The surface this nanobody covers on glycerol-3-phosphate cytidylyltransferase combines a largely hydrophobic patch of strand and helix, a neighboring stretch bearing histidines, and several charged side chains. No binding measurements enter this account: every structure and outcome is a prediction.

Target sequence: MSSRIVLTYGSFDLFHQGHARLLQRLSMMGSELIVGCSTDAYNERMGVPAVTSYAQRRLTLESCRFVSRVIAEQDMEQKYTDIINYNISVFAMGDEWKGQFDHLEDITQVVYVPRDEMIGQRRPFHAMPQTKLRAVAAG

Starting nanobody: QVQLVESGGGLVQAGGSLRLSCAASGFTDSDYSNAWYRQAPGKEREWVAAIIAFFGEIKYADSVKGRFTISRDNAKNTVYLQMNSLKPEDTAVYYCYVAGWYSYWGQGTQVTVSA

Here is the predicted structure of the unmutated complex.
Amino acid sequence: MSSRIVLTYGSFDLFHQGHARLLQRLSMMGSELIVGCSTDAYNERMGVPAVTSYAQRRLTLESCRFVSRVIAEQDMEQKYTDIINYNISVFAMGDEWKGQFDHLEDITQVVYVPRDEMIGQRRPFHAMPQTKLRAVAAG
Amino acid sequence: QVQLVESGGGLVQAGGSLRLSCAASGFTDSDYSNAWYRQAPGKEREWVAAIIAFFGEIKYADSVKGRFTISRDNAKNTVYLQMNSLKPEDTAVYYCYVAGWYSYWGQGTQVTVSA
């Protein structure tokens, strides 16, 4: 009833407060947020090795309180299958991608999230993201 | 739309200096981490330097530490790479990189260091 699973993909390399605020915003769109984190092999195939390894980027995302689950992004074609397999209610990407995922509208709600001043808000990020969401929080 | 425009490359003698610029649009100045990569002829693209937005942490590849300085002018939404004590092995195309949702890349600027 209130179970709405949100899915996004990305590298999240050089993780920063902009990433954290974006993930927070996405988590508020549903009850769970799943992040597809690009693998090192995927990044290498695209010709752009990351500064941080997949293992580190995955660990950082898993430590982020707004992220419920991390899956691997290994293939450009996997999004359709992931949406079905994880029963995704909302597929969200930044609005710089507007239109590029509209073909997924037949199986999920596609949302393009604007880059706005809320993402760039002045609050310093004083600590590393940590802690997965605990089930004890009642909404 | 996200756009990254590099400038400041050129030819310089060993021991010289260059300053690269990367002007960004479509970002606020604190939203994303910024990095420089380089690719020498016949080699894989390699990481050079980064500003990580979380706490403003700055990191360098070992090969450039002490010689290169990355900085950001928030008012101009521009990231710089000051390259001092340049060596022939620094010759490469230098790419501006922003770690957003996915990768955002500039077109590259050529740096050539003659002996």

Numbering is sequential along each chain and follows no antibody scheme. At the start, CDR3 supplies most of the interface. Binder Trp101 lies against target Thr8, Phe12, Leu22, Leu26, Met93 and Gly94, while binder Tyr102 meets target Tyr9, Gly10, Glu73 and Trp97. Each mutant is built on and compared with the parent, meaning the best design so far, and its changes are kept only if it improves on that parent.

## Mutant 1: positions 99 and 101

Ala99His + Trp101Tyr is computed to be unfavorable. In the parent, binder Ala99 rests against target Leu14, and binder Trp101 supplements its packing with a hydrogen bond to target Thr8. Histidine needs more room than alanine, and tyrosine offers less nonpolar surface than tryptophan. The mutant has no reliable modelled placement, so both explanations are inferences.

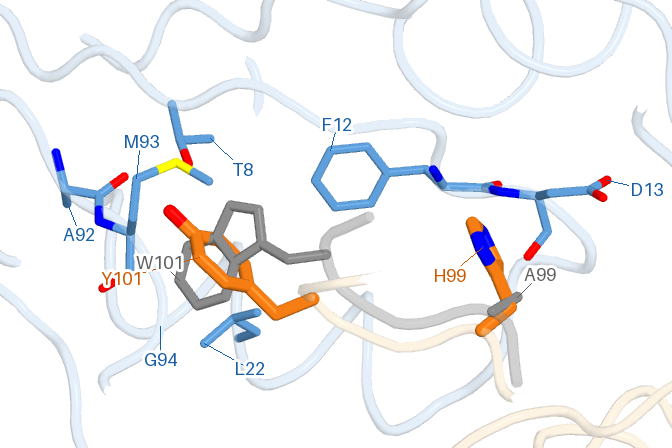
Trp101Tyr + Ala99His overlaid on the parent's pose, with old side chains gray, new ones orange and target residues, including Thr8, Phe12 and Leu22, blue. In every panel, a dashed line is a polar contact in that particular model; the description keeps to bonds found in a majority of the models.

## Mutant 2: positions 30 and 99

Ser30Thr + Ala99Ile is predicted to destabilize the complex. Binder Ser30 has no lasting contact, whereas the backbone of binder Ala99 hydrogen-bonds to target His16 and His19. A branched isoleucine might push that backbone away from its partners, although the new contacts cannot be established.

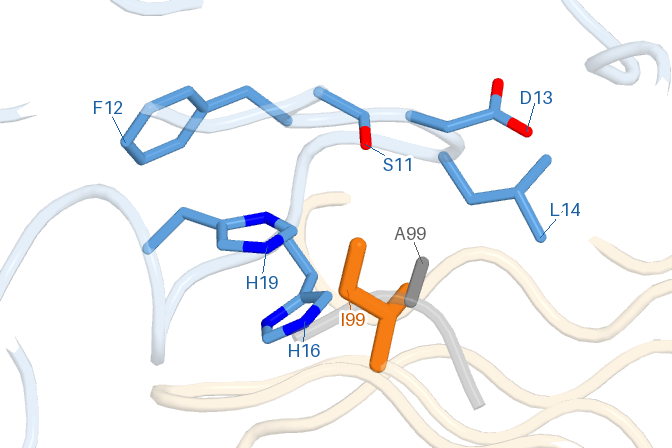
Ala99Ile superimposed on the parent's pose, near target Leu14, His16 and His19.

## Mutant 3: positions 52 and 102

Ile52Tyr + Tyr102Leu is predicted to be deleterious. Binder Ile52 makes no consistent contact, but binder Tyr102 packs among target aromatics and hydrogen-bonds to target Glu73. Leucine has neither the flat ring nor the hydroxyl, a plausible cost even though the mutant's geometry is uncertain.

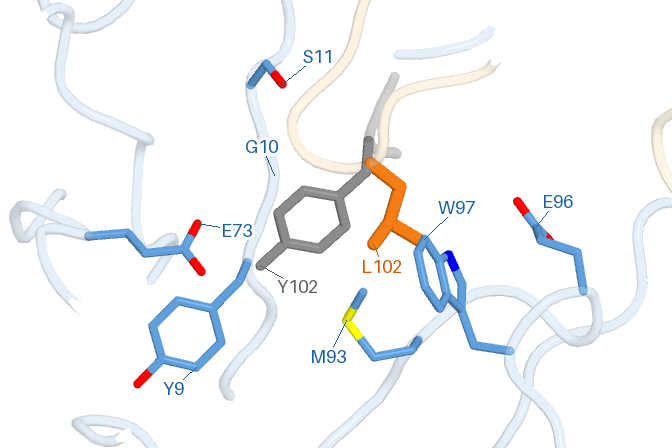
Tyr102Leu laid over the parent's pose, with target Tyr9, Glu73 and Trp97.

## Mutant 4: positions 33 and 101

The pair Ser33Asn + Trp101Phe is computed to be unfavorable. Binder Ser33 lies against target His16, where a larger asparagine may fit poorly. Phenylalanine keeps position 101 aromatic but is smaller and lacks the indole NH that can bond to target Thr8. No dependable structure emerges to distinguish these possibilities.

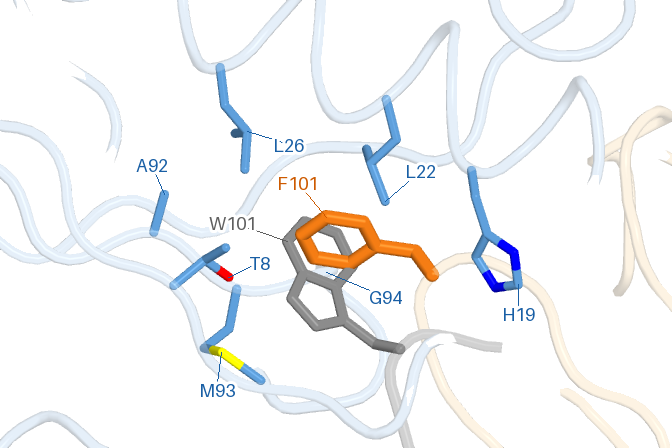
Trp101Phe placed on the parent's pose, among target Thr8, Leu22, Leu26 and Met93.

## Mutant 5: positions 99 and 101

Together, Ala99Met + Trp101Phe are predicted to destabilize the complex. The mutant cannot be positioned with confidence. Judging from the parent, methionine could crowd the spot beside target Leu14 while phenylalanine underfills the tryptophan's site. Volume added at one position need not replace volume removed at another.

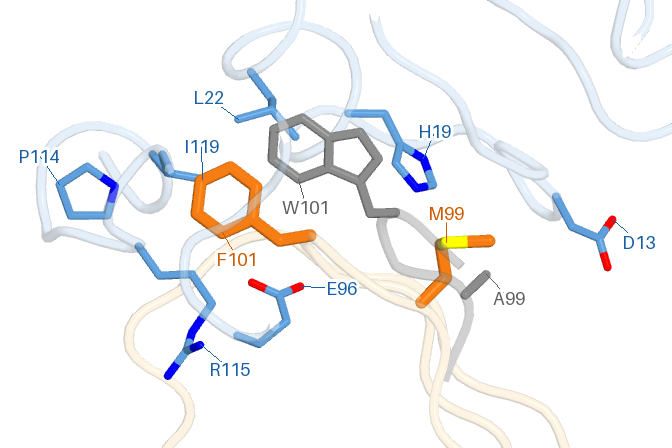
Trp101Phe + Ala99Met overlaid on the parent's pose, near target Asp13, His19 and Leu22.

## Mutant 6: positions 31 and 50

A deleterious effect is predicted for Asp31Met + Ala50Val. In the parent, binder Asp31 touches target Ile119, and binder Ala50 has no regular partner on the target. Methionine would seem a reasonable neighbor for isoleucine, so the old contacts do not explain this result, and the new ones are unresolved.

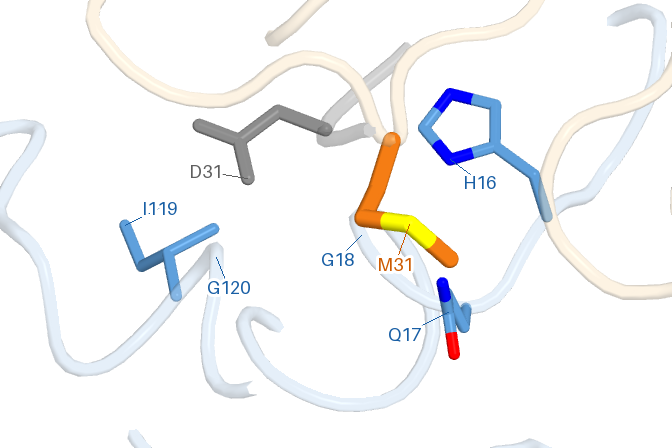
Asp31Met superimposed on the parent's pose, with target His16, Gln17 and Ile119.

## Mutant 7: positions 99 and 102

Ala99Thr + Tyr102Glu is computed to be unfavorable. If the loop stayed in place, glutamate would remove the ring's packing and put a negative charge near target Glu73, formerly a hydrogen-bond partner. Threonine also adds a branch close to the binder backbone. Lacking a trustworthy pose, repulsion and crowding remain hypotheses.

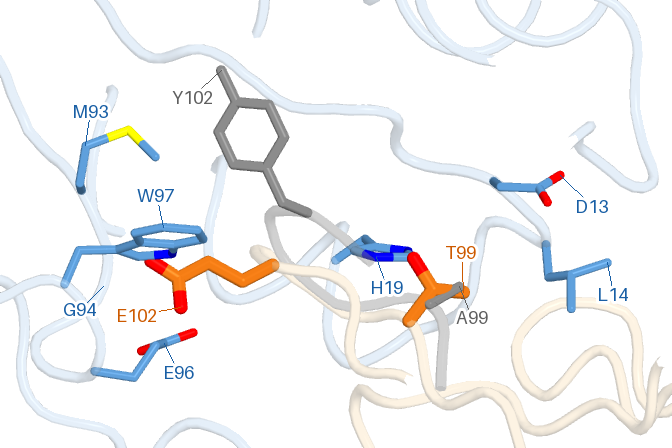
Tyr102Glu + Ala99Thr laid over the parent's pose, near target Leu14, Glu96 and Trp97.

## Mutant 8: positions 30 and 101

Ser30Asn + Trp101Phe is predicted to be deleterious. No clear binding arrangement is found. Because binder Ser30 has no stable contact to lose, suspicion falls on replacing the extensively packed tryptophan, though the paired change prevents a firm assignment.

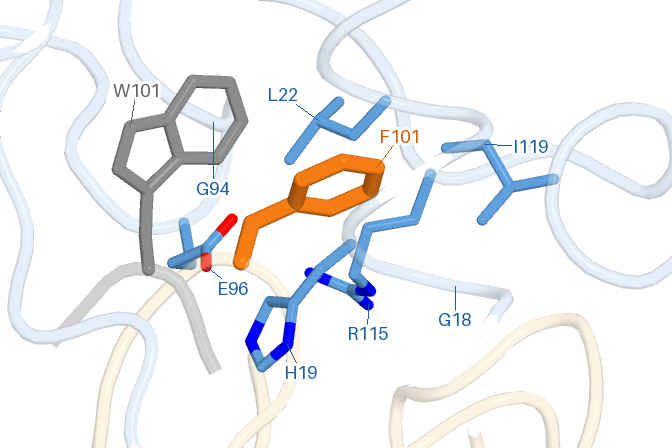
Trp101Phe placed on the parent's pose, with target His19, Leu22 and Gly94.

## Mutant 9: positions 53 and 102

The combination Ala53Tyr + Tyr102Leu is predicted to destabilize the complex. Binder Ala53 sits against target His16, perhaps leaving little room for a ring, and leucine at 102 again cannot hydrogen-bond to target Glu73. Either could matter, and where this mutant would sit is unclear.

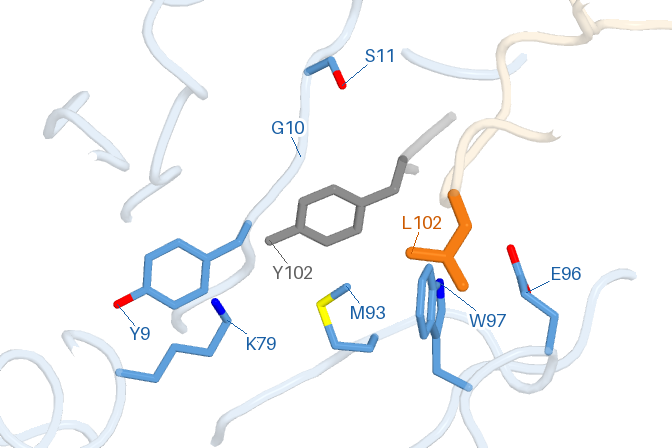
Tyr102Leu overlaid on the parent's pose, beside target Tyr9, Gly10 and Trp97.

## Mutant 10: positions 26 and 104

Gly26Glu + Tyr104Lys is computed to be unfavorable. Binder Tyr104 both leans on and hydrogen-bonds to target Glu96. Lysine might pair with that carboxylate, but no convincing pose supports this, and a flexible chain is a poor substitute for a ring's packing. Binder Gly26 has no persistent contact, though replacing glycine can restrict a loop's shape.

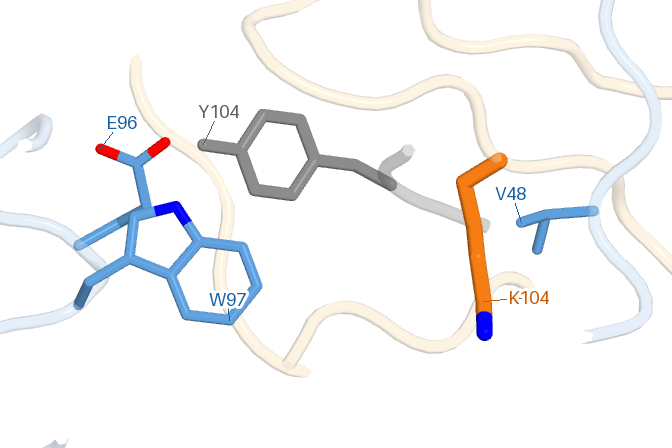
Tyr104Lys with target Val48, Glu96 and Trp97.

## Mutant 11: positions 31 and 99

Asp31Glu + Ala99Ser is predicted to stabilize the complex, and this mutant becomes the parent. Where aspartate touched target Ile119, the longer Glu31 forms a salt bridge with target Arg21 and a backbone hydrogen bond to target His16. Binder Asp29 takes over the Ile119 contact.

Binder Ser99 keeps its backbone bond to target His16 and gains a hydrogen bond to the backbone of target Asp13, while alanine's contacts with target Leu14 and His19 drop away. Serine plausibly suits this polar spot by adding a hydroxyl with little bulk, but either change could account for the gain.

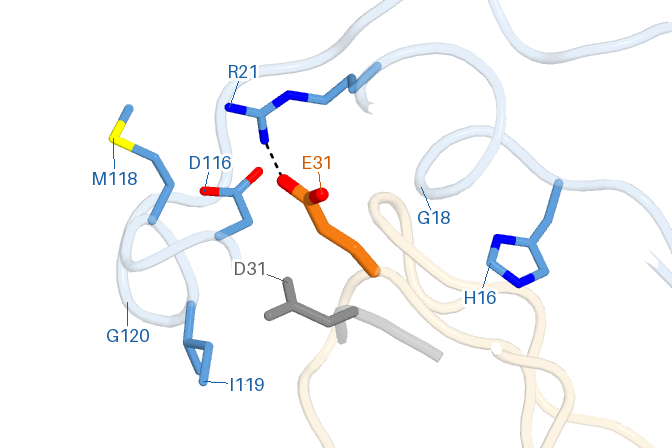
Asp31Glu with target His16, Arg21 and Ile119.

## Mutant 12: positions 54 and 55

Phe54Leu + Phe55His is predicted to be beneficial, so both changes carry forward. These CDR2 phenylalanines rest on target Phe125 in the parent, with Phe54 also meeting target Gln17. Now binder Leu54 only grazes target Gln17, Arg21 and Ile119, and binder His55 has no settled contact.

Elsewhere, binder Ser99 gains a hydrogen bond to target His19 and binder Tyr104 reaches target Val48, while binder Asp29 and Glu31 lose their links to target Ile119 and His16, respectively. The local contacts do not explain the improvement; smaller CDR2 residues may let CDR3 seat better.

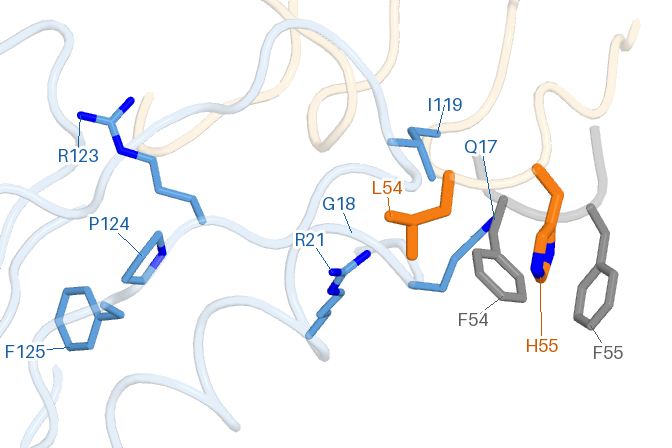
Phe54Leu + Phe55His near target Gln17, Arg21, Ile119 and Phe125.

## Mutant 13: positions 54 and 101

Leu54Phe + Trp101Gly is computed to be strongly unfavorable. The parent's Trp101 hydrogen-bonds to target Thr8 and nestles against target Phe12, Leu22, Met93, Gly94 and Val113. The mutant binds in a different pose, with Gly101 merely brushing target His16, His19, Leu22 and Met118, and the restored Phe54 meeting target His16. Deleting the indole probably removes an anchor that orients the whole nanobody.

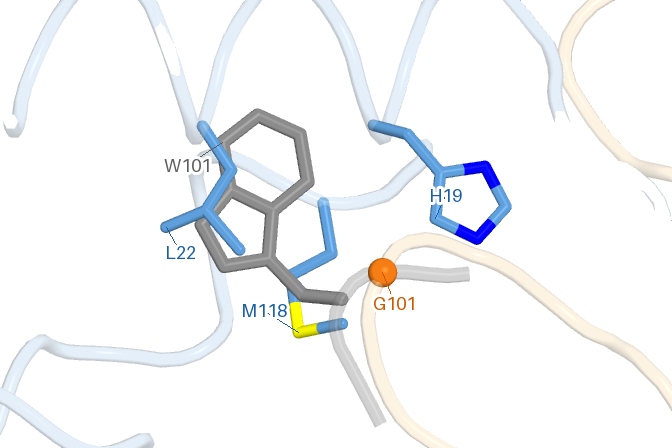
Trp101Gly, with the parent laid onto the new pose, near target His19, Leu22 and Met118.

## Mutant 14: positions 97 and 99

Tyr97Thr + Ser99Leu is predicted to destabilize the complex severely. Binder Tyr97 hydrogen-bonds to target Asp13 and contacts target Leu14, while binder Ser99 bonds to target Asp13, His16 and His19. Threonine is probably too short to stand in for tyrosine, and leucine trades a hydroxyl for bulk. This polar network is likely disrupted, though no reliable pose shows how.

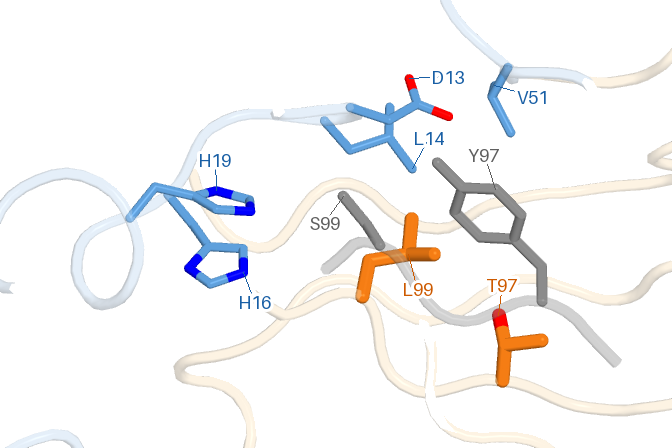
Ser99Leu + Tyr97Thr with target Asp13, Leu14, His16 and His19.

## Mutant 15: positions 27 and 31

Phe27Arg + Glu31Ala is computed to be favorable and gives the new parent. Binder Phe27 only skims target Glu96, whereas Arg27 forms a salt bridge with target Asp95. Binder Ala31 gives up the bridge to target Arg21 but keeps the packing that glutamate had against target Leu22.

Binder Gln1 also gains a backbone bond to target Glu96 and contact with target Trp97, and binder Asp29 meets target Arg115. A more positive CDR1 may suit the acidic patch. Whichever change matters more, the Arg21 bridge appears dispensable here.

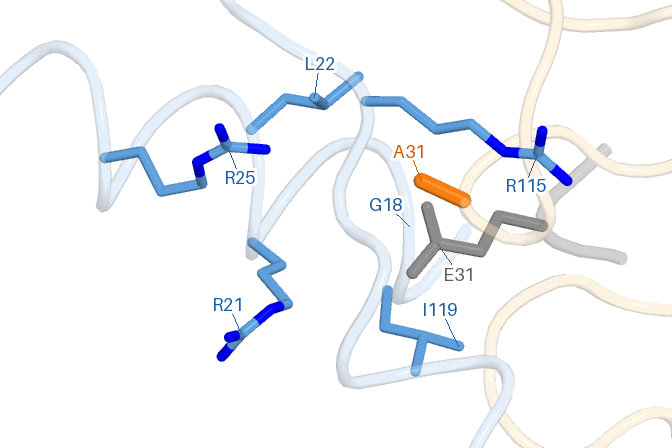
Glu31Ala beside target Gly18, Arg21 and Leu22.

## Mutant 16: positions 30 and 55

A strongly deleterious effect is predicted for Ser30Asn + His55Phe. Binder Ser30 now packs against target Ile119, which asparagine scarcely reaches, and position 55 exchanges target Arg122 for target Gln17 and Arg123. Binder Val2, Asp29 and Ala31 lose contacts with target Glu96, Asp116 and Leu22, respectively. New contacts from binder Tyr97 to target Val51 and binder Ser103 to target Ser11 apparently fail to offset a loosened CDR1, which either change could cause.

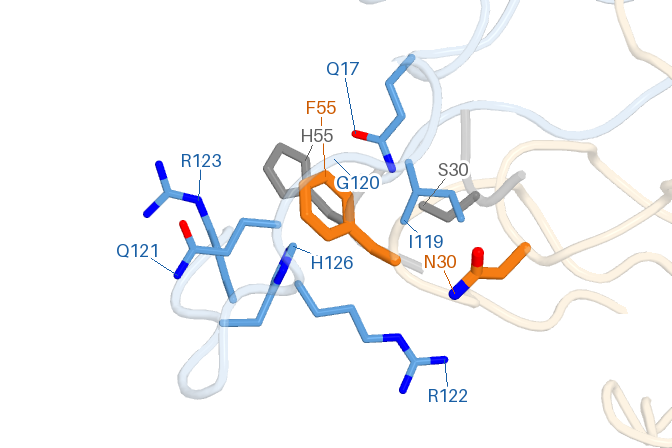
His55Phe + Ser30Asn with target Gln17, Ile119, Arg122 and Arg123.

## Mutant 17: positions 100 and 101

Gly100Ser + Trp101Phe is predicted to destabilize the complex greatly. The pose changes, and the backbone bond from binder position 100 moves from target His19 to His16. Binder Phe101 lies against target Leu22, Arg115 and Asp116, abandoning tryptophan's packing site and its backbone bonds to target Ser11 and Phe12. The loop may need glycine's conformational freedom, the larger ring, or both.

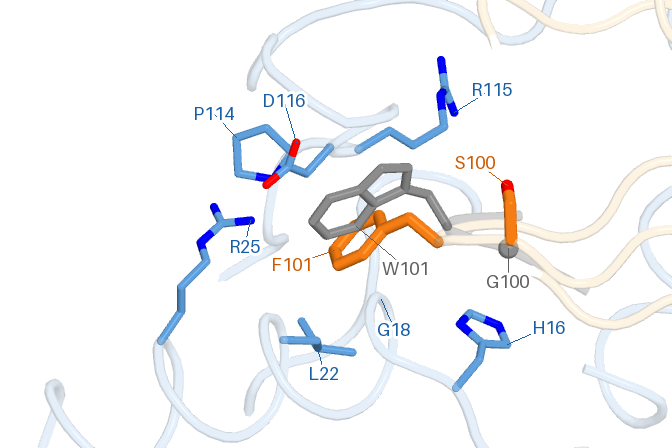
Trp101Phe + Gly100Ser, with the parent laid onto the new pose, near target His16, Leu22, Arg115 and Asp116.

## Mutant 18: positions 28 and 102

Thr28Asp + Tyr102Gln is computed to be highly unfavorable. Binder position 28 loses only a glancing contact with target Arg115. Position 102 loses its packing against target Tyr9, Gly10, Val48 and Trp97 and its hydrogen bond to target Glu73; in an altered pose, glutamine just grazes target Glu96 and Arg115. Hydrogen-bonding ability without the ring seems insufficient.

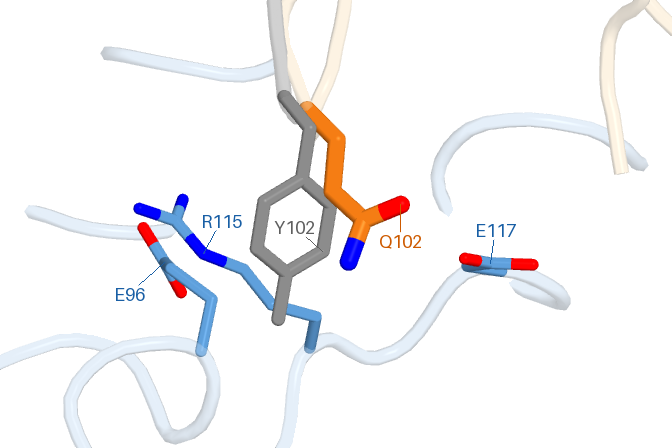
Tyr102Gln, with the parent laid onto the new pose, near target Glu96, Arg115 and Glu117.

## What the predictions favor

The best design is mutant 15, which differs from the start by Phe27Arg + Asp31Ala + Phe54Leu + Phe55His + Ala99Ser. It is computed to be far more favorable than the starting nanobody, with moderate confidence in its modelled interface.

Final sequence: QVQLVESGGGLVQAGGSLRLSCAASGRTDSAYSNAWYRQAPGKEREWVAAIIALHGEIKYADSVKGRFTISRDNAKNTVYLQMNSLKPEDTAVYYCYVSGWYSYWGQGTQVTVSA

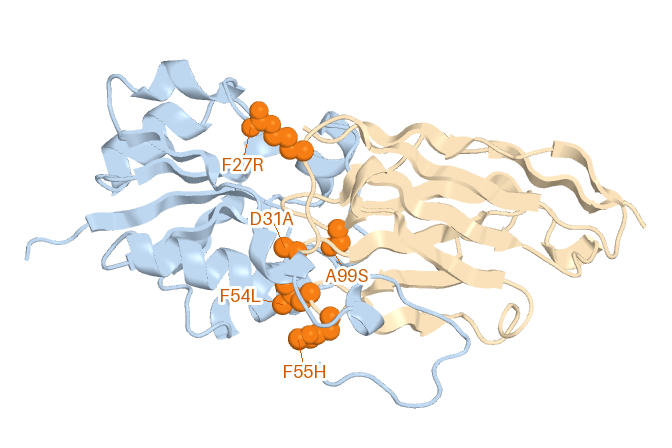
The whole final complex, with the target pale blue, the binder pale orange and side chains that differ from the start as orange spheres.

Because changes always come in pairs, preferences at single positions are inferences. The predictions favor an interface carried by CDR3: tryptophan at 101 against target Phe12, Leu26 and Met93, and tyrosine at 102, offering a ring to target Tyr9 and Trp97 and a hydroxyl to target Glu73. Next to these, they favor a small, polar serine at 99 and glycine at 100 by the target histidines, with tyrosines at 97 and 104 bonding to target Asp13 and Glu96.

Around this core, the favored binder has a positive side chain at 27 facing target Asp95, alanine at 31 against target Leu22, and leucine and histidine at 54 and 55. Positions 30, 33 and 53 stay small. The predictions argue against shrinking binder Trp101, even to another aromatic, removing the rings at 97, 102 or 104, returning phenylalanine to 54 or 55, and placing bulky or branched side chains at 99.